Q: The target is an HTH hxlR-type domain-containing protein from Actinomycetes, possibly just one domain of it, and the binder is a nanobody.

Target sequence: MPDIEQICRGDVVTAGHLRDVLDRVGDKWSMLVISLLEHGPRRYGQLATDIPGISQRMLTVTLQRLERDGLVTRTSYPEIPPRVEYALSPLGASLQEPISALAQWAYAHKDEFLASRDRYDAKA

Starting nanobody: QVQLQESGGGLVQAGGSLRLSCAASGTGFRVNTMGWYRQAPGKERELVASITVLGFTNYADSVKGRFTISRDNAKNTVYLQMNSLKPEDTAVYYCAVKAFRIGGGRPAYEYWGQGTQVTVSS

Where do they meet?

A: On a mostly helical site. One target stretch presents M31, L32, S35, L36, E38 and H39, and another runs from about Q96 to Y107. Numbering is sequential along each chain, not by an antibody scheme. Every structure here, and every gain, loss or lack of change, is computed rather than measured.

Q: The first candidate makes L54F, F56D and N58D in CDR2. What happens?

A: Binder L54 rests against target M31, S35 and I99, F56 against L32, S35 and L36, and N58 against H39. Predicted binding is greatly reduced, and no reliable pose emerges. Putting a charge where F56 meets two leucines is plausibly costly, though the three effects cannot be separated.

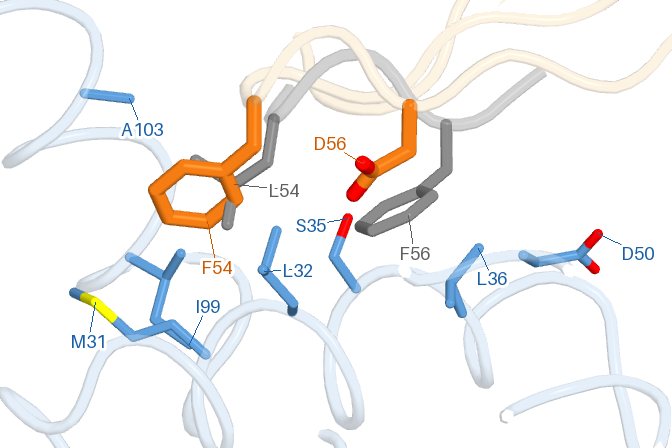
L54F and F56D near target M31, L32, S35, L36 and I99, with old side chains gray, new ones orange and target residues blue. The close-ups each come from a single predicted structure, whose polar contacts are dashed; the description keeps to bonds found in a majority of the models.

Q: What about V53I, L54R and T57V?

A: Binder V53 contacts target S100 and A103, L54 lies by M31 and I99, and T57 grazes H39. This candidate is expected to be a much weaker binder and cannot be placed with confidence. Arginine probably suits the largely nonpolar surroundings of L54 poorly.

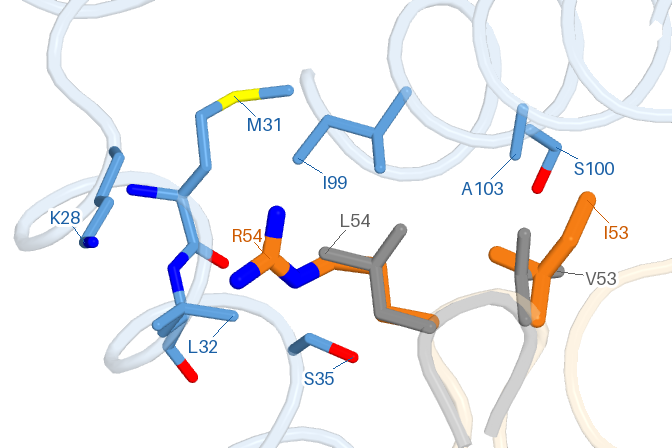
L54R and V53I laid onto the earlier pose, near target M31, I99, S100 and A103.

Q: And S50L with T57Y?

A: Binder S50 hydrogen-bonds to target H39, which T57 only brushes. The pair underperforms badly in silico, with no dependable pose. Leucine cannot make that bond, and two larger side chains may crowd the histidine.

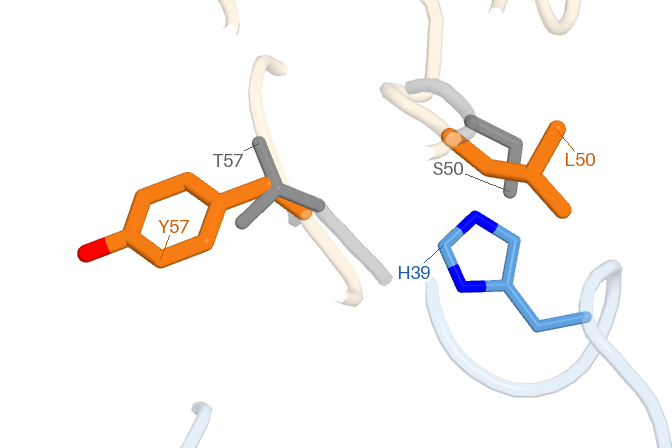
T57Y and S50L beside target H39.

Q: How do L54Q and I102D fare?

A: Binder L54 touches target M31, S35 and I99, while I102 in CDR3 just reaches E97. Predicted binding falls sharply and the pose is uncertain, so the starting design remains the running best. Every candidate replacing L54 has fared badly, suggesting that leucine's shape and nonpolar character both matter, although it never changes alone.

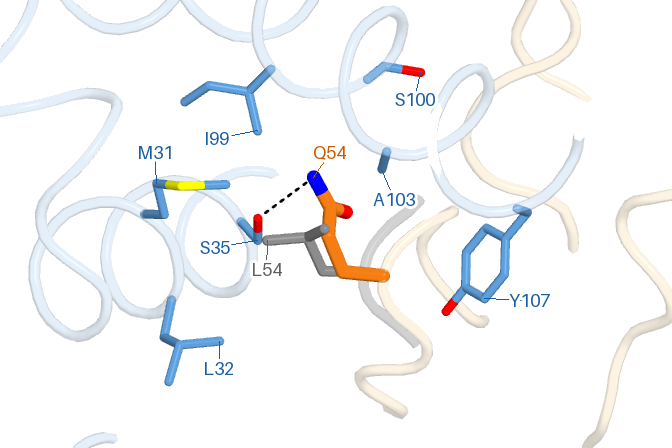
L54Q among target M31, L32, S35 and I99.

Q: What do N58Y and F100Y do?

A: Binder N58 leans on target H39, and F100 on Q96 and E97. Predicted binding is essentially unchanged, and neither substitution is kept. Y58 still meets target H39, while Y100 adds packing and a hydrogen bond with target E38. The contacts do not explain why this brings no gain.

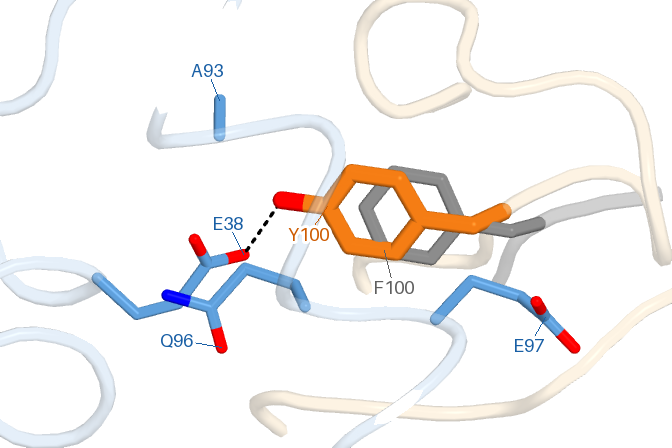
F100Y near target E38, Q96 and E97.

Q: What about T57P and R106G?

A: Binder T57 grazes target H39, and R106 lies against target S94. This is a better predicted binder and becomes the running best. P57 still hardly touches the target, and G106 has no stable contact, though framework N73 gains a hydrogen bond to target Y107. Proline restricts a backbone and glycine frees it, so the benefit may lie in loop shape.

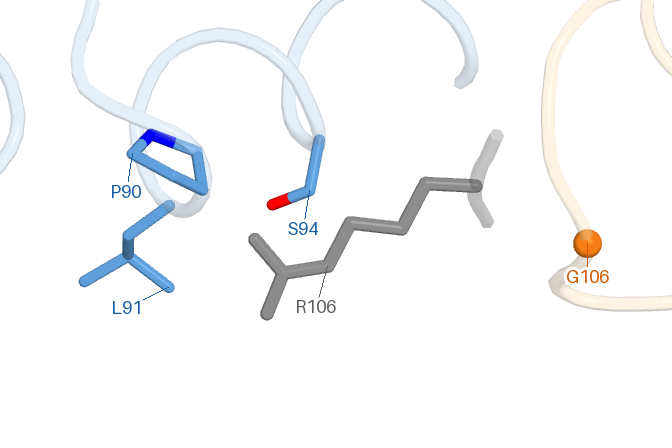
R106G near target P90, L91 and S94.

Q: On that background, what of F100Y with E110Q?

A: Binder F100 contacts target Q96 and E97, while E110 has no lasting partner there. The modelled interface improves, and both substitutions join the running best. Y100 hydrogen-bonds to target E38, and the backbone of binder V31 to target S100. Removing a negative charge may also help near this acidic site. Since F100Y gave no gain alongside N58Y, it cannot take sole credit.

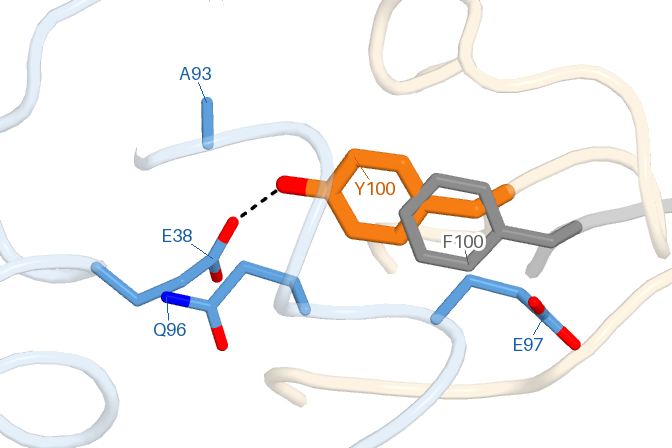
F100Y beside target E38, A93, Q96 and E97.

Q: How about R30G, N58D and Y100F?

A: Binder R30 in CDR1 forms a salt bridge with target E97, hydrogen-bonds to Q104 and lies across S100 and A101. N58 touches target H39, and Y100 bonds to E38. Predicted binding is greatly reduced. D58 gains a salt bridge to target R42, but G30 barely reaches Q104 and F100 loses E38. Those combined losses probably outweigh the new bridge.

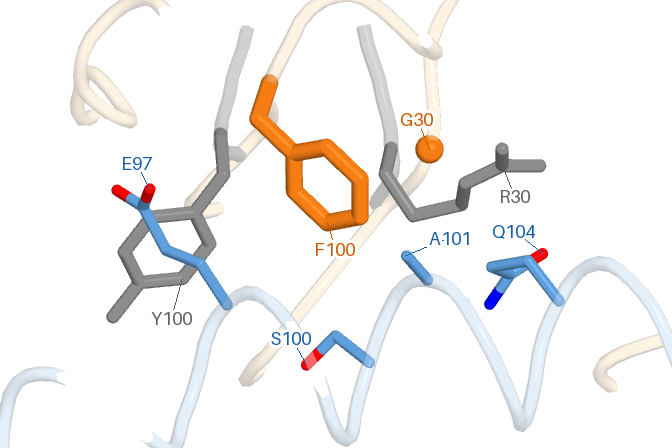
Y100F and R30G near target E97, S100, A101 and Q104, with the old binder laid onto the new pose.

Q: And Y100F with G106R?

A: Binder Y100 bonds to target E38, and G106 has no regular contact. The candidate underperforms the running best in silico. F100 keeps target Q96 and E97 but loses E38, and the restored arginine finds no steady partner, so apparently nothing compensates.

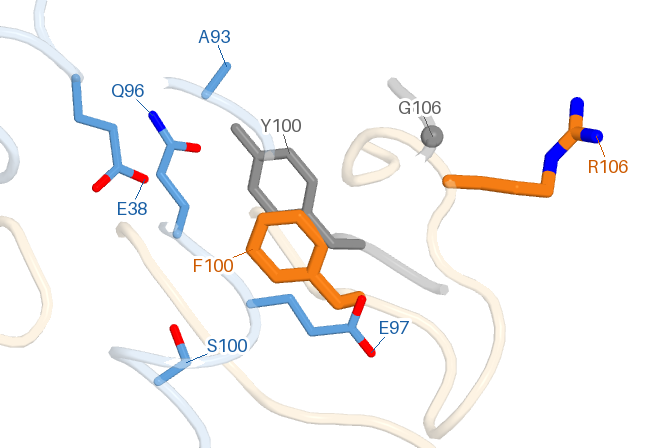
Y100F and G106R with target E38, Q96 and E97.

Q: What if N58D and Y100F are made with R30 left in place?

A: Binder N58 starts against target H39, and Y100 bonded to E38. The result is a poorer predicted binder. D58 again bridges to target R42, and F100 again loses E38. The drop is smaller than with R30G included, which suggests that the arginine helps in this background.

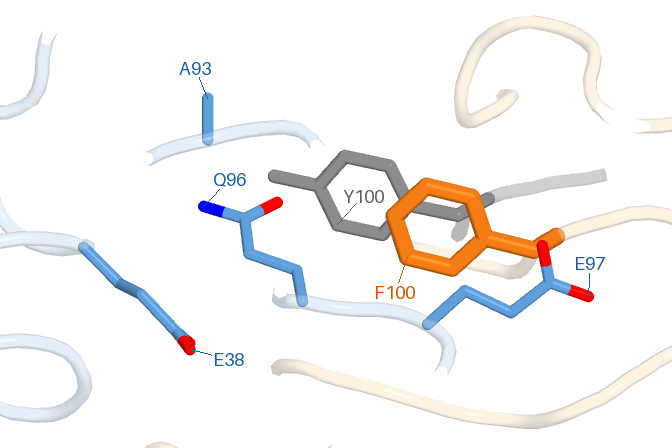
Y100F near target E38, A93, Q96 and E97.

Q: What comes of R30W and N58L?

A: Binder R30 has its polar links to target E97 and Q104, and N58 meets H39. The modelled interface deteriorates. W30 covers the same patch without those links, L58 stays on target H39, and binder T33 loses its hydrogen bond to target E38. Added nonpolar bulk seems a poor exchange here.

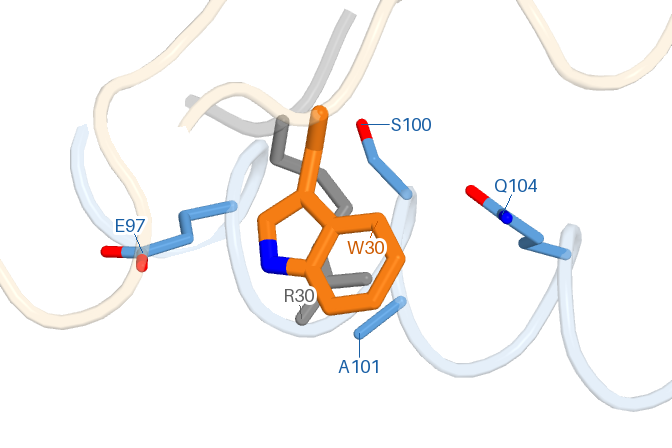
R30W against target E97, S100, A101 and Q104.

Q: And R30Q with V53F?

A: Binder R30 pairs with target E97, and V53 touches S100. This is expected to be a weaker binder. Q30 retains only target S100 and A101. F53 extends to target A103, Q104 and Y107, but its neighbour L54 loses I99, so the ring may displace CDR2.

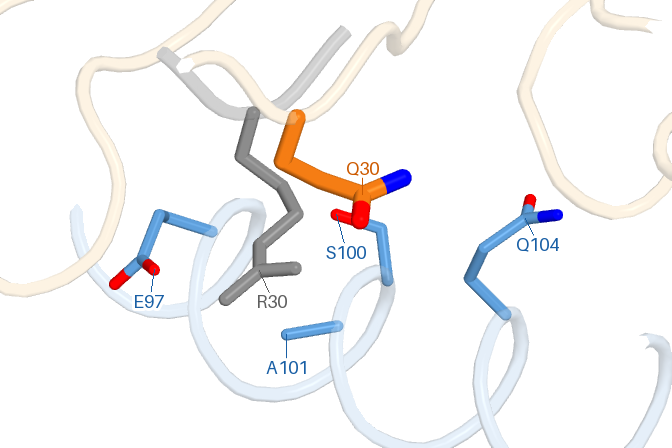
R30Q near target E97, S100, A101 and Q104.

Q: How do V31P and V53L fare?

A: Both old residues meet target S100, V31 through a backbone hydrogen bond and V53 by packing. Predicted binding is reduced. P31 loses that bond, perhaps because proline lacks an amide hydrogen or reshapes the loop. L53 reaches target I99 while binder L54 loses it, and binder T33 no longer bonds to target E38.

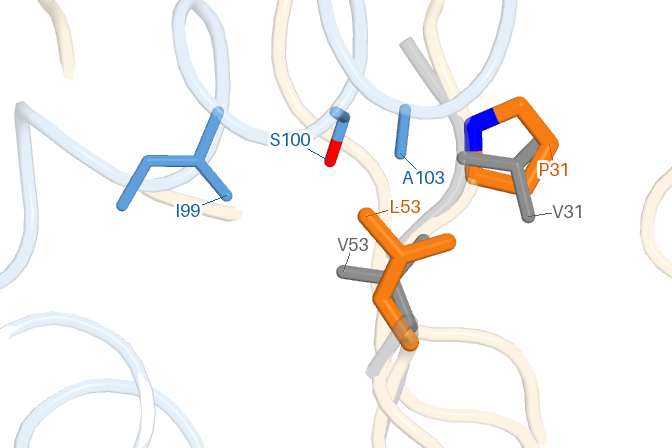
V53L and V31P beside target I99, S100 and A103.

Q: What about R30S and P57T?

A: Binder R30 engages target E97, S100, A101 and Q104, while P57 skims H39. The pair underperforms in silico. S30 only brushes the arginine's partners, and T57 remains marginal. The shorter side chain, the loss of proline's stiffness or both could be responsible.

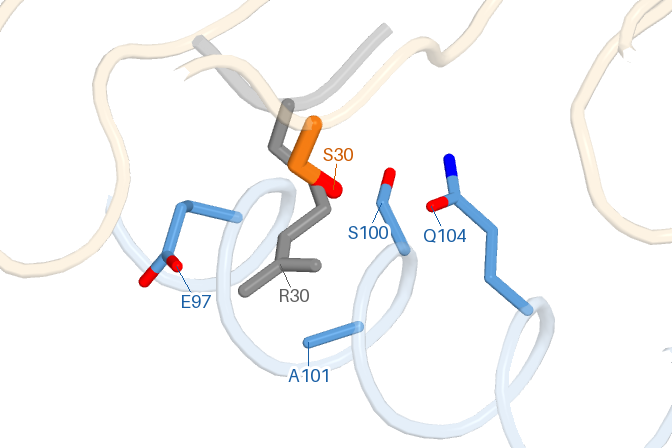
R30S facing target E97, S100, A101 and Q104.

Q: What happens with R30G, T33S and Y100F?

A: Binder R30 bridges to target E97, and T33 and Y100 both hydrogen-bond to target E38. Predicted binding is improved, making this the running best. G30 has little contact, but S33 holds target E38 through both side chain and backbone. F100 settles on target E97, S100 and A101, the arginine's former patch, and binder N32 gains a bond to E97.

R30G and Y100F fared badly alongside N58D, so context matters. The smaller serine may permit a rearrangement in which phenylalanine fills the vacated space, although no candidate isolates T33S.

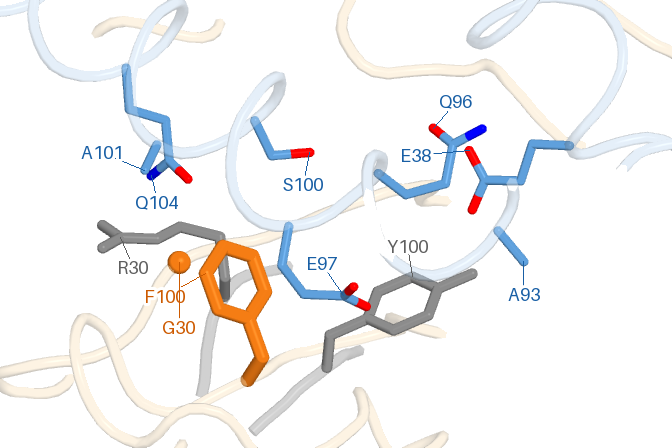
Y100F and R30G near target E38, E97, S100, A101 and Q104.

Q: From there, what do T52V, F56Y and P57R do?

A: Binder T52 hydrogen-bonds to target S35, F56 lies against L32, S35, L36 and I51, and P57 grazes H39. This is a far poorer predicted binder, without a trustworthy pose. Valine removes a bonding hydroxyl, tyrosine adds one in mostly nonpolar surroundings, and arginine lifts proline's constraint. Any of these could unsettle CDR2.

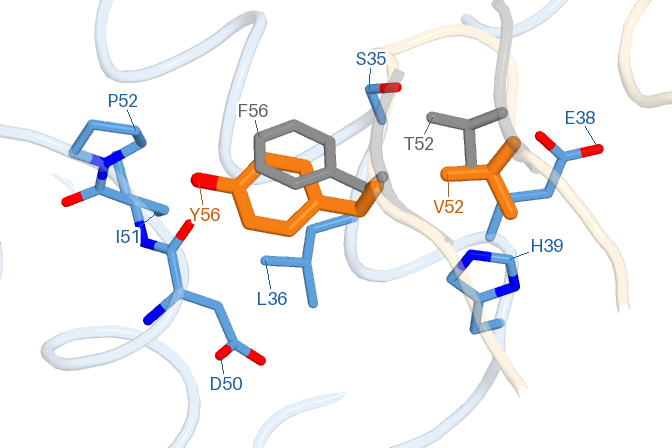
F56Y and T52V laid onto the earlier pose, near target S35, L36, H39 and I51.

Q: And N32F, S33E and N58D?

A: Binder N32 touches target Q96 and bonds to E97 and S100, S33 holds E38, and N58 meets H39. The modelled interface deteriorates severely. F32 keeps only target Q96, and E33 loses target E38, plausibly through charge repulsion. D58 bridges to target R42, again without rescuing the candidate.

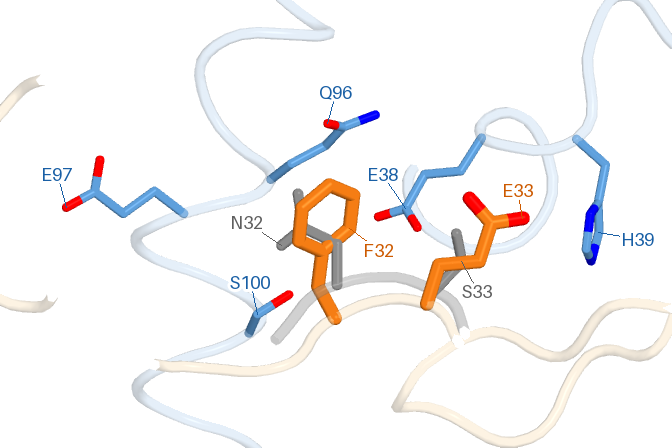
N32F and S33E with target E38, H39, Q96, E97 and S100.

Q: What about S33N and S50K?

A: Binder S33 hydrogen-bonds to target E38, and S50 to H39. Predicted binding is reduced. N33 scarcely reaches the glutamate, and K50 lies against the histidine without bonding. Both positions appear to suit a small hydroxyl side chain.

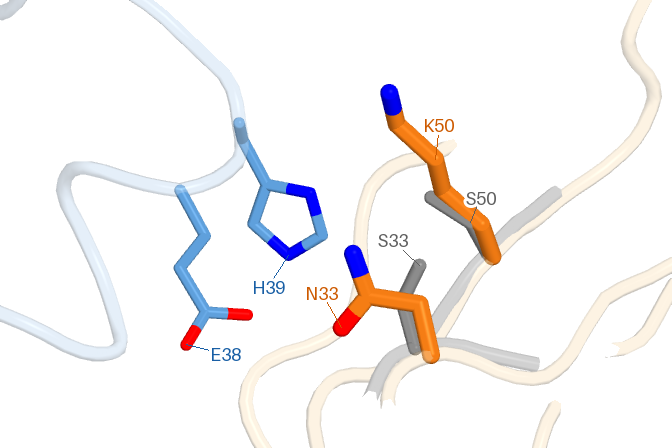
S33N and S50K beside target E38 and H39.

Q: Which design is best overall?

A: The one carrying R30G, T33S, T57P, R106G and E110Q, with position 100 back to phenylalanine. It far outperforms the start in silico, and its interface is confidently modelled.

Final sequence: QVQLQESGGGLVQAGGSLRLSCAASGTGFGVNSMGWYRQAPGKERELVASITVLGFPNYADSVKGRFTISRDNAKNTVYLQMNSLKPEDTAVYYCAVKAFRIGGGGPAYQYWGQGTQVTVSS

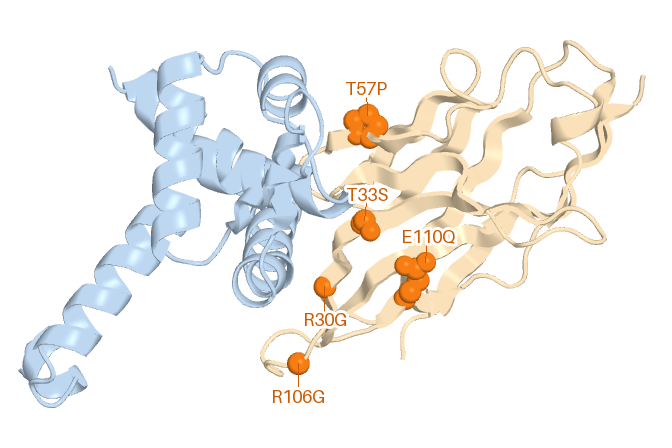
The final complex, with the target pale blue, the binder pale orange and side chains that differ from the start as orange spheres.

Q: What does this target want from a binder?

A: The predictions favor a nonpolar CDR2 core, with binder L54 and F56 covering target M31, L32, L36, I51 and I99, and a compact V53 alongside. They favor small polar residues around it: binder S33 for target E38, S50 for H39, T52 for S35, and N32 for E97 and S100. The best modelled arrangement also bonds the backbones of binder V31 and A108 to target S100 and E97, and retains P57.

Binder positions 30, 33 and 100 seem best chosen together. Arginine, threonine and tyrosine make one workable predicted set, but glycine, serine and phenylalanine do better.

Though substitutions come in groups, the predictions argue against charged or polar replacements at binder 54 and 56, larger side chains at 32, 33, 50 and 53, proline at 31, and aspartate at 58 merely for its salt bridge.